# Mutations in a minibinder against a clostridial OmpR/PhoB-type domain

The target is an OmpR/PhoB-type domain-containing protein from Clostridia.

Target sequence: MIEEVKLVIGMAVLQYGNLRIDPNQRRVYVNEQVVELTTMEFNILYYLALHPGWTFTREQLYRYAMPDDFASGLESVTSRIYKIRKKLNINAIQTVHGYGYRFEK

Starting binder sequence: MSRRLRRLLAVRRSKESFLEFHQDRYPELLGQLAAARRAGDKKAEDFTLGDIDNVVTDIKSLKAALRRVNRQIREERARLRRAAQ

Co-folded model of the target and the binder:
């Protein structure tokens, strides 16, 4: 049932160990402490975390991030992944050499 | 200043900023690669090699994009000068 994925008429809150991702408040918590992410960083993280174990190309992540700047390209995905990793300081996003990125927890 | 010139200058600033970011990241990744190899951590080595490849590819693409946008800026400035004659 697709309805279960949209429980409470909102997007699913995700919990992976000490990482909590709340798409309705657009907030990320590590050990219940808020981690400030930009809009694009949040979108990339949430999309990956919705599909743990699935590998997405940089192009797929770029399209999902809905970039608000026509001046940026795939290099913005690379930089956003780096910043997410630094800000979360957990090893949840893995690079799949030659393909893209995957959420693993 | 024309709308086109303003957009081109914004693109240039963006590409310059990303290029600087990626160039700063590259030596950090080389350090991570060396650490993974010293630890015998083949999973970390493979992930880091993938990150390095992405950064190198992005640096090449950014440099090419800067060459193109700089040419476009020169052409647009010349067009504006002719229109103002």

All structures and outcomes described here are predictions from a structural model, and none has been verified by experiment.

(1) The first candidate changes binder Lys15 to Arg. In the starting design, this lysine on helix 1 forms a salt bridge with target Glu75. The candidate ranks far worse. Arginine only grazes target Ala71 and Glu75, which suggests that the bridge depends on side-chain geometry as well as positive charge.

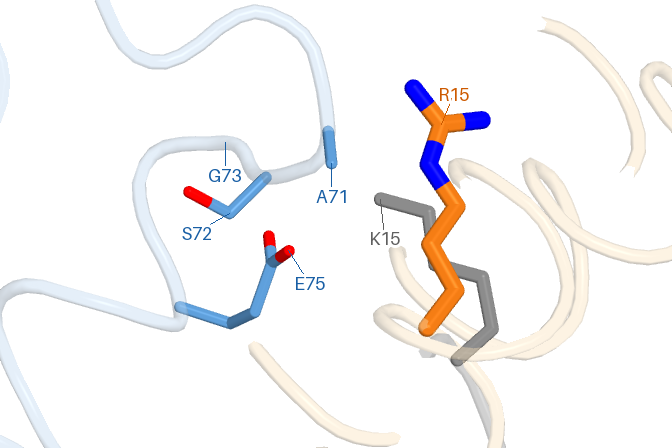
Binder Lys15 to Arg near target Ala71 and Glu75, with the old side chain gray, the new one orange and target residues blue. Throughout, dashed lines are the polar contacts of just the one model drawn; some don't hold up in repeat predictions, and the text doesn't count them.

(2) Two mutations on binder helix 2 come together, Asp46 to Ser and Phe47 to Lys. The aspartate lightly touches target His97, and the phenylalanine rests on target Gln94. The calculation strongly disfavors the pair and finds no reliable binding pose. Lysine may be unwelcome near target Arg85, but neither mutation can be blamed separately.

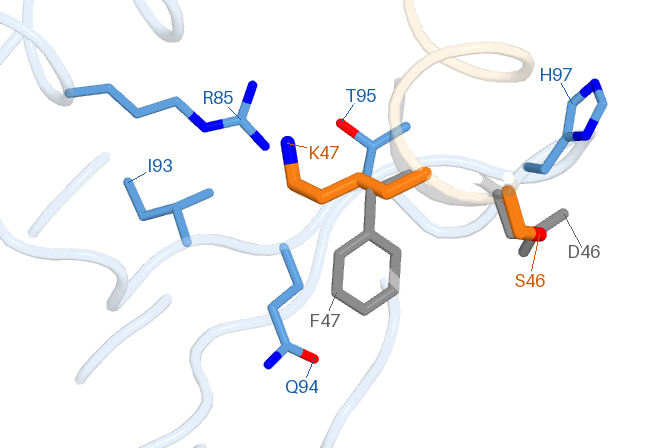
Binder Asp46 to Ser and Phe47 to Lys, overlaid on the earlier pose beside target Arg85, Gln94 and His97.

(3) Binder Glu28 to Leu replaces a helix 1 side chain that hydrogen-bonds to target Tyr82. The modelled interface deteriorates sharply. Leucine has no lasting target contact, while binder His22 shifts toward target Ser79 and the backbone of Glu75. A hydrocarbon side chain cannot accept the tyrosine's hydrogen bond, which probably accounts for part of the loss.

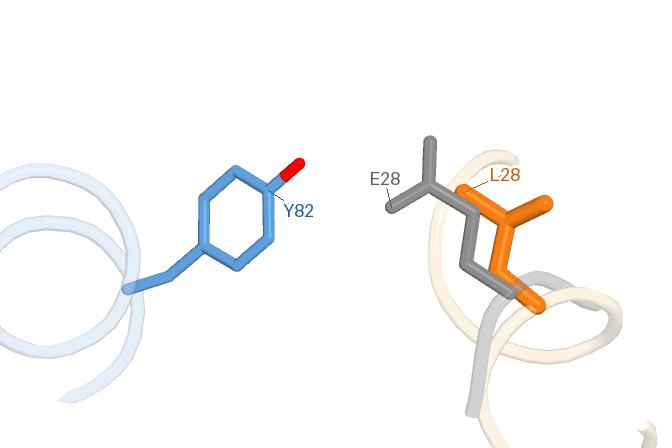
Binder Glu28 to Leu beside target Tyr82.

(4) Binder Gly50 to Ser adds a small side chain where helix 2 just brushes target Thr95 and His97. This candidate ranks far worse, and the model cannot place it with confidence. The helix may pass too close to the target here to accommodate serine comfortably.

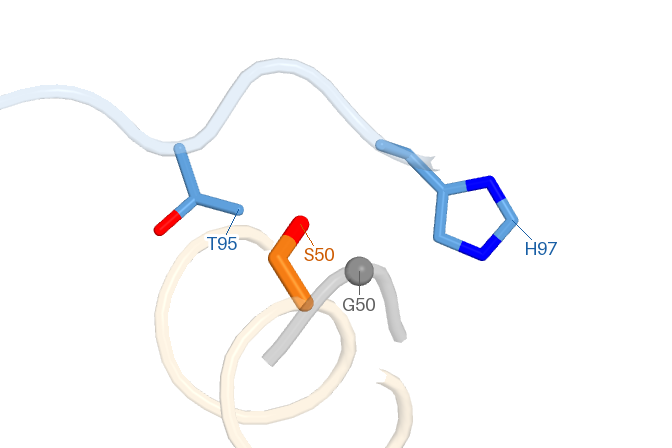
Binder Gly50 to Ser beside target Thr95 and His97.

(5) Binder Phe18 to Leu alters a helix 1 residue that lies across target Ser72, Glu75, Ser76 and Ser79. The mutation is disfavored. Leucine reaches only Ser72 and Ser76 of that patch, although binder Lys15 and His22 gain hydrogen bonds to the target backbone. A broad, flat ring seems to cover this surface better than a shorter, branched side chain.

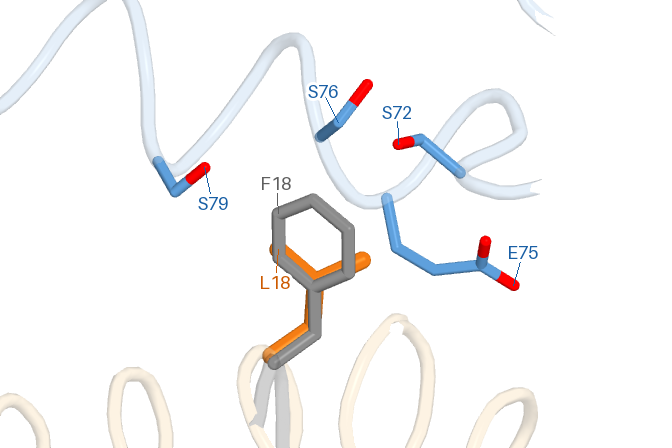
Binder Phe18 to Leu with target Ser72, Glu75, Ser76 and Ser79.

(6) This candidate combines binder Lys15 to Leu and Phe21 to Glu. The lysine pairs with target Glu75, and the phenylalanine sits against target Ser79, Tyr82 and Lys83. It ranks far below the starting design, with no dependable pose. Giving up a salt bridge and an aromatic contact together probably leaves helix 1 poorly anchored, though the share of each is unknown.

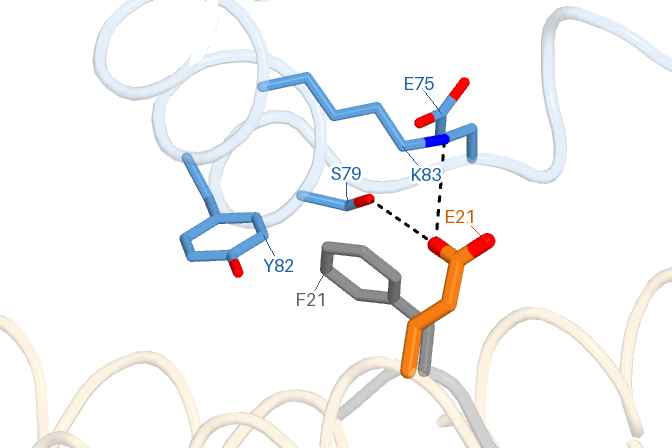
Binder Phe21 to Glu with target Glu75, Ser79, Tyr82 and Lys83.

(7) Binder Val11 to Lys and Ser14 to Tyr enlarge two helix 1 residues that both contact target Ala71. The modelled interface deteriorates. Tyrosine stays against the alanine, lysine hardly reaches it, and binder Phe18 loses its contact with target Ser79. One or both of the larger side chains may fit this target loop less closely.

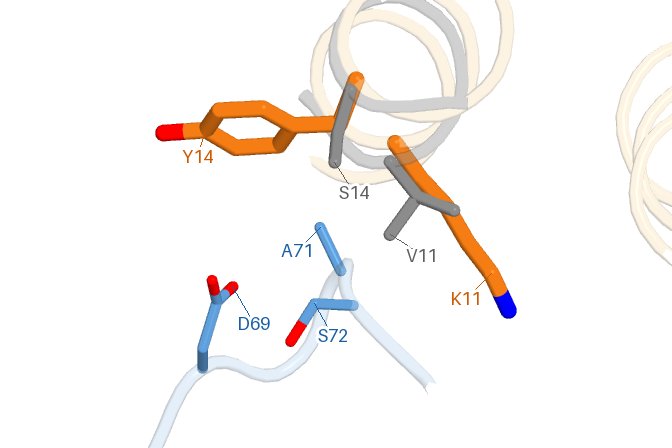
Binder Val11 to Lys and Ser14 to Tyr near target Asp69, Ala71 and Ser72.

(8) The mutation here is binder Asp58 to Tyr, on helix 2. The aspartate forms a salt bridge with target Arg58, hydrogen-bonds to target Thr78 and touches target Glu75. The candidate is heavily disfavored, and no convincing complex emerges. A bulky, neutral ring is probably unable to replace a compact carboxylate that serves two polar partners at once.

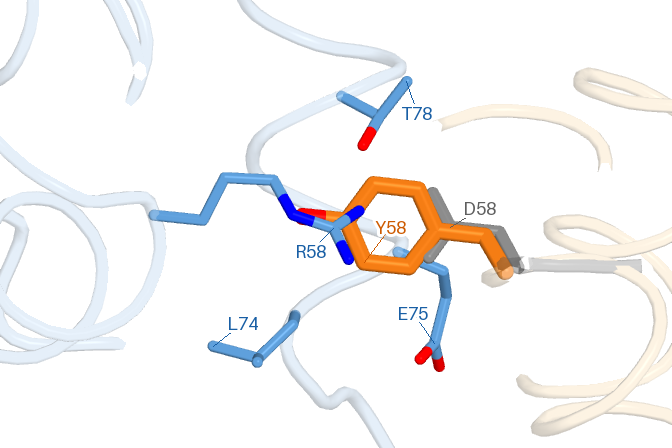
Binder Asp58 to Tyr, overlaid on the earlier pose beside target Arg58, Glu75 and Thr78.

(9) Binder Phe18 to Gln and Phe21 to Val replace two rings that together span the target surface from Ser72 to Lys83. The result ranks far worse, and its position on the target is uncertain. The likely cause is lost aromatic packing, consistent with candidate 5, although the two effects cannot be separated.

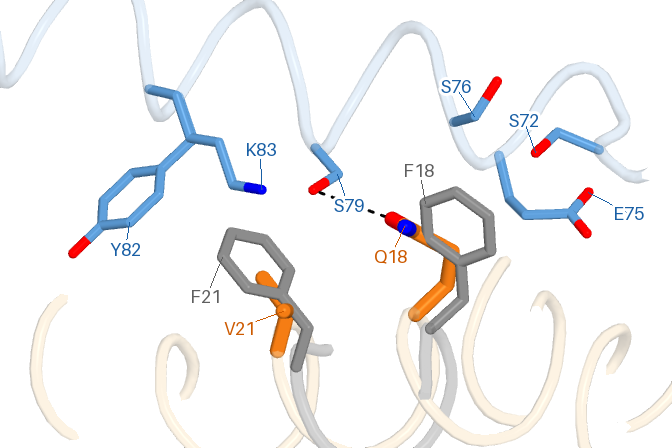
Binder Phe18 to Gln and Phe21 to Val with target Ser72, Glu75, Ser76, Ser79, Tyr82 and Lys83.

(10) Binder Phe18 to Tyr is paired with Phe47 to Glu. The first ring covers target Ser72, Glu75, Ser76 and Ser79, and the second lies on target Gln94. The modelled interface improves, and this candidate becomes the current lead, carrying both mutations forward. Tyrosine retains the old ring's contacts, glutamate adds a hydrogen bond to target Gln94, and binder His22 bonds to the backbone of target Glu75. Adding polar groups while preserving packing may suit these polar patches, but neither mutation can be credited alone.

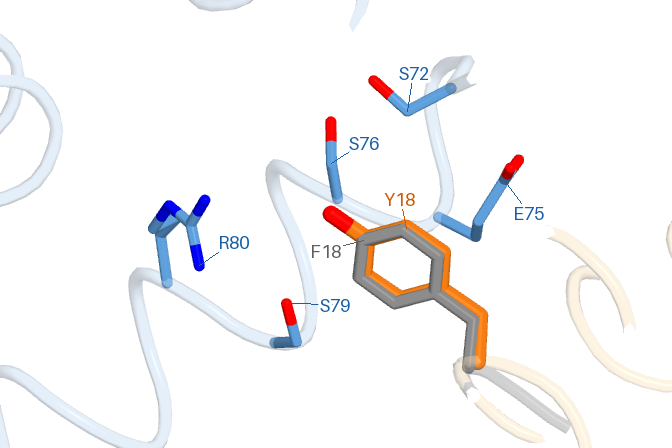
Binder Phe18 to Tyr with target Ser72, Glu75, Ser76, Ser79 and Arg80.

(11) Binder Arg25 to Lys and Thr57 to Tyr change one residue on each helix. The arginine leans on target Tyr82, while the threonine makes only marginal contact with target Arg58. The candidate ranks far worse than the current lead and has no reliable pose. Lysine may offer too little packing surface, or tyrosine may crowd its neighbors; there are no contacts to decide between these explanations.

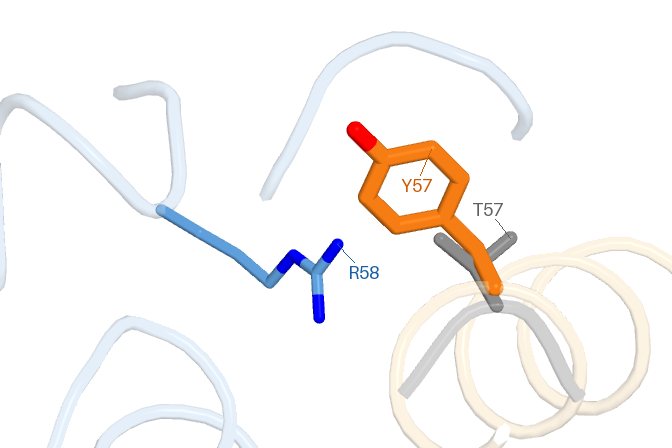
Binder Thr57 to Tyr, overlaid on the earlier pose beside target Arg58.

(12) The next pair is binder Val11 to Leu and Arg25 to Trp. In the current lead, the valine touches target Phe70 and Ala71, and the arginine touches target Tyr82. The ranking is about the same, so neither is kept. Leucine contacts only target Ala71 and binder Arg7 comes away from target Phe70, while tryptophan reaches target Thr78 as well as Tyr82. A gain at one site may offset a loss at the other.

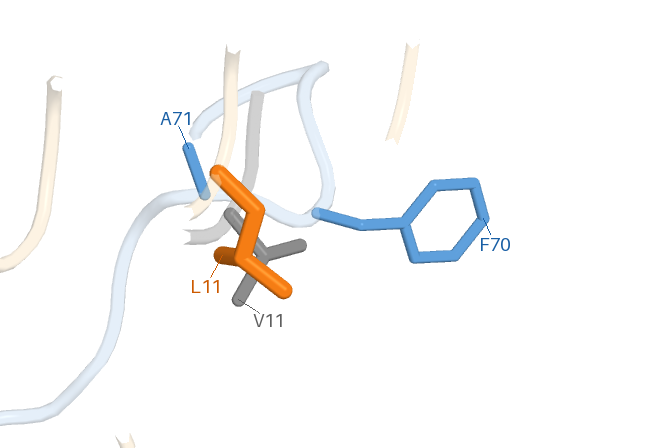
Binder Val11 to Leu beside target Phe70 and Ala71.

(13) Binder Ala84 to Gly affects the far end of helix 2, where the alanine has no stable target contact. The calculation is essentially indifferent, and the current lead stays. Glycine also makes no contact. The hydrogen bond from binder Glu47 to target Gln94 disappears, hinting that this bond matters little.

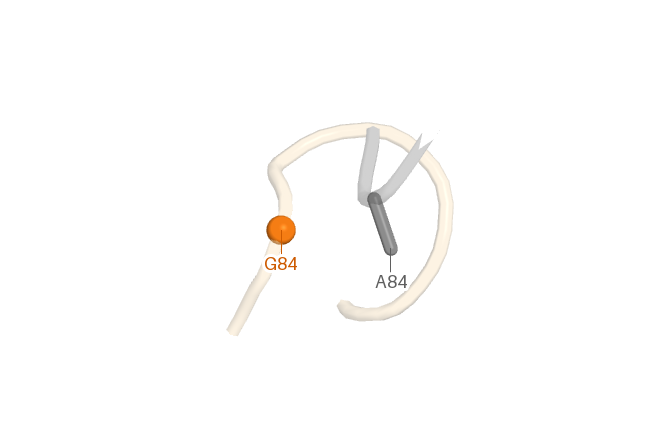
Binder Ala84 to Gly, with no target residue close enough to draw.

(14) Binder Gly50 to Ser returns, now in the presence of Tyr18 and Glu47. The glycine still only skims target Thr95 and His97. Once more the modelled interface deteriorates greatly. Serine presses against target His97, and hydrogen bonds are lost between binder Asp53 and that histidine and between binder Glu47 and target Gln94. The same outcome in two backgrounds suggests that even a small side chain disturbs the fit here.

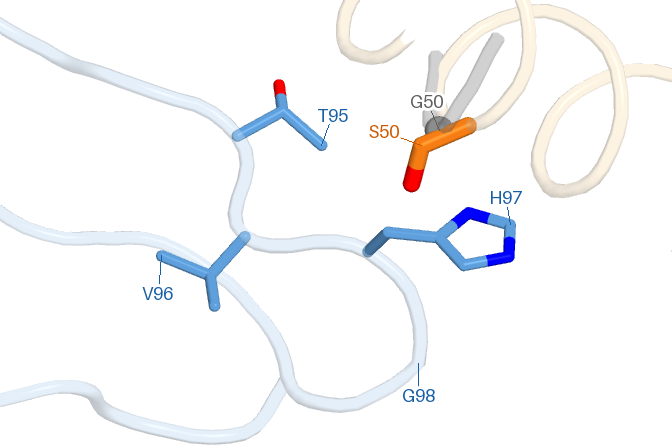
Binder Gly50 to Ser with target Thr95, Val96, His97 and Gly98.

(15) Binder Lys15 to Tyr puts a ring in place of the salt-bridge partner of target Glu75. It ranks far worse. The new tyrosine settles on target Leu74, and binder Tyr18 also moves onto that leucine, leaving target Ser72 and Ser76. Taken with candidate 1, this suggests that lysine's charge pairing helps hold helix 1 in position.

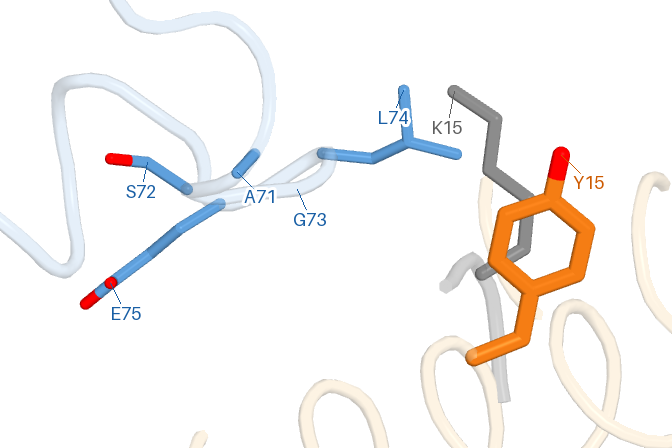
Binder Lys15 to Tyr near target Ser72, Leu74 and Glu75.

(16) Binder Phe21 to Ala comes with Asn54 to Asp. The ring contacts target Ser79, Tyr82 and Lys83; the asparagine, on helix 2, lies against target Arg58 and hydrogen-bonds to target Tyr101. The calculation disfavors the combination. Aspartate keeps both contacts and adds a salt bridge to target Arg58, but alanine has no steady hold on the target. Losing the ring probably outweighs any benefit from the new charge pair.

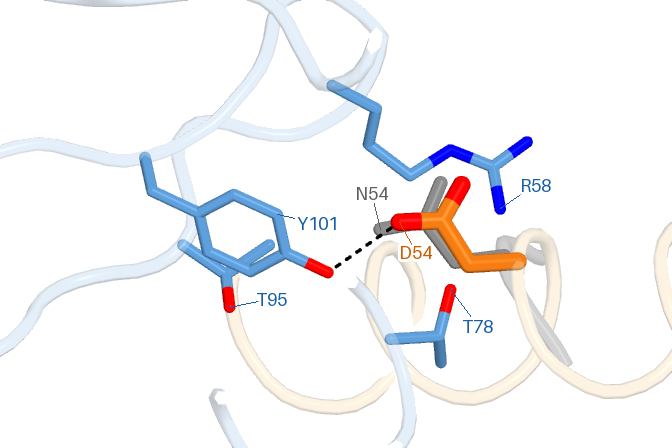
Binder Asn54 to Asp with target Arg58, Thr78, Thr95 and Tyr101.

(17) This candidate changes binder Tyr18 to Asn and His22 to Leu. The tyrosine spans target Ser72, Glu75, Ser76 and Ser79, while the histidine touches target Glu75 and Ser79 and bonds to the glutamate's backbone. It ranks worse. Asparagine hydrogen-bonds to target Ser79 and the backbone of Ser76, leucine retains only target Ser79, and binder Lys15 loses its salt bridge. The new hydrogen bonds apparently do not make up for the lost packing and charge pairing, though neither mutation is isolated.

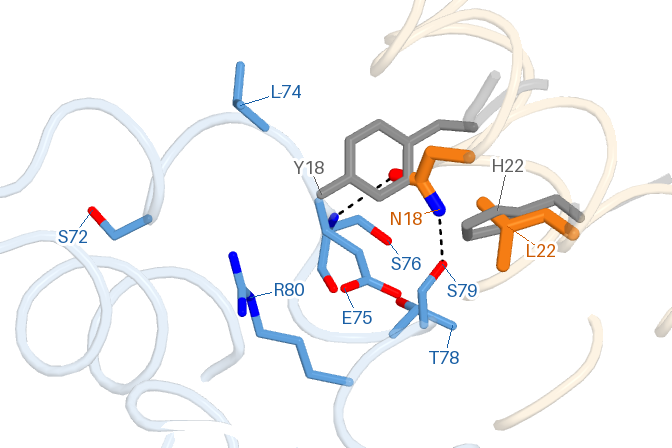
Binder Tyr18 to Asn and His22 to Leu with target Ser72, Glu75, Ser76 and Ser79.

(18) Binder Ala10 to Ile enlarges a helix 1 residue that sits against target Phe70. The mutation is strongly disfavored. Isoleucine scarcely meets the ring, binder Lys15 loses its bridge to target Glu75, and binder Tyr18 leaves target Ser72 and Ser76. The branched side chain may push this part of the helix away from the target loop.

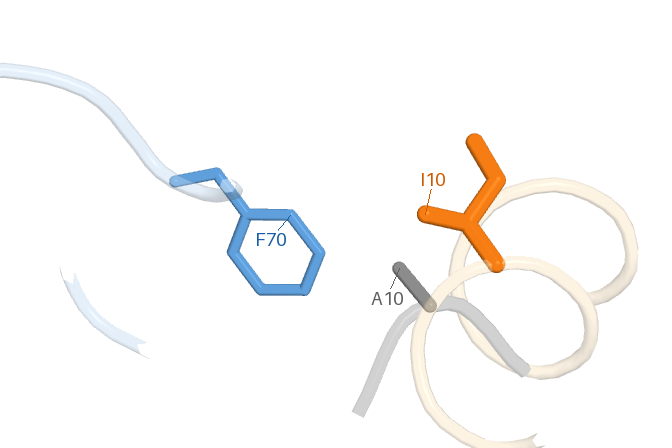
Binder Ala10 to Ile beside target Phe70.

(19) Binder Arg25 to Tyr changes a helix 1 residue that rests on target Tyr82. The candidate ranks better and becomes the current lead. The new tyrosine keeps the same partner, even as binder Phe21 leaves target Lys83 and binder His22 and Glu47 lose their hydrogen bonds to the target. Packing one ring against another may help, although the contacts alone do not explain the gain. Tryptophan here gives no net improvement in candidate 12, where a second mutation obscures its effect.

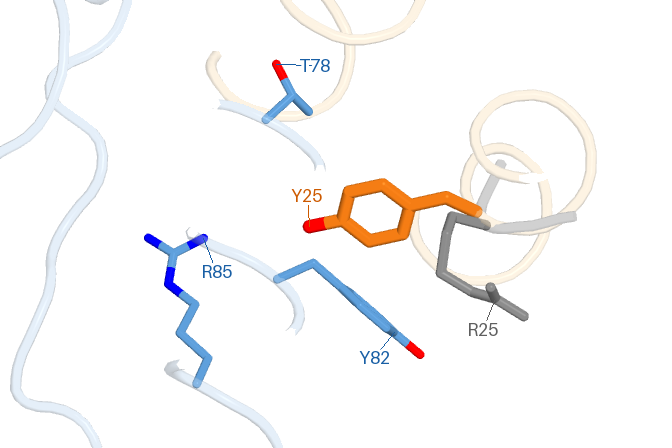
Binder Arg25 to Tyr with target Thr78, Tyr82 and Arg85.

Candidate 19 is the best design overall, carrying Phe18 to Tyr, Arg25 to Tyr and Phe47 to Glu. It ranks far better than the starting design, and its interface is predicted with confidence.

Final binder sequence: MSRRLRRLLAVRRSKESYLEFHQDYYPELLGQLAAARRAGDKKAEDETLGDIDNVVTDIKSLKAALRRVNRQIREERARLRRAAQ

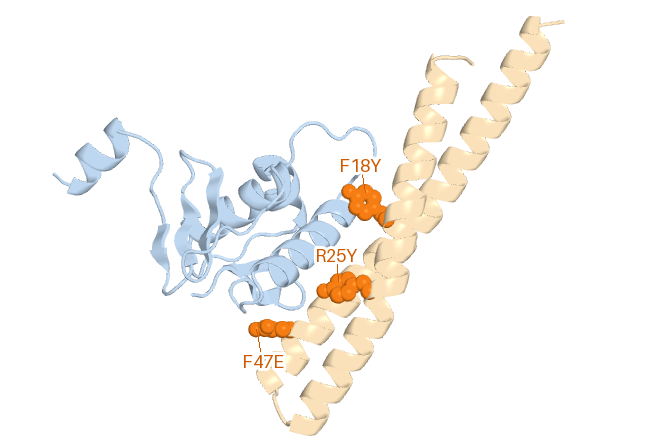
The final complex, with the target pale blue, the binder pale orange and side chains that differ from the start shown as orange spheres.

Against this target, the predictions favor a row of aromatic side chains on binder helix 1. Tyr18 covers target Ser72, Glu75, Ser76 and Ser79, while binder Phe21 and Tyr25 meet target Tyr82. Charged residues flank the row: binder Lys15 pairs with target Glu75, and binder Glu28 engages target Tyr82 and Lys86. Beside target Phe70 and Ala71, the compact binder residues Ala10, Val11 and Ser14 fare at least as well as the larger replacements tried.

On helix 2, the favored design presents a polar, mostly acidic face. Binder Asp58 engages target Arg58 and Thr78, and binder Gly50 appears to leave room for target His97. Further contacts, none probed by a single mutation, run from binder Asp51 to target Arg85 and Thr95, binder Asp46 and Asp53 to target His97, binder Asn54 to target Tyr101, and binder Glu47 to target Gln94.

The predictions argue against adding bulk at binder positions 10 and 50, giving up the rings at 18 and 21, or replacing Lys15, Glu28 or Asp58, although the evidence for position 21 comes only from paired mutations. In these models, extra hydrogen bonds or an extra salt bridge do not rescue a candidate that has lost its aromatic packing on helix 1.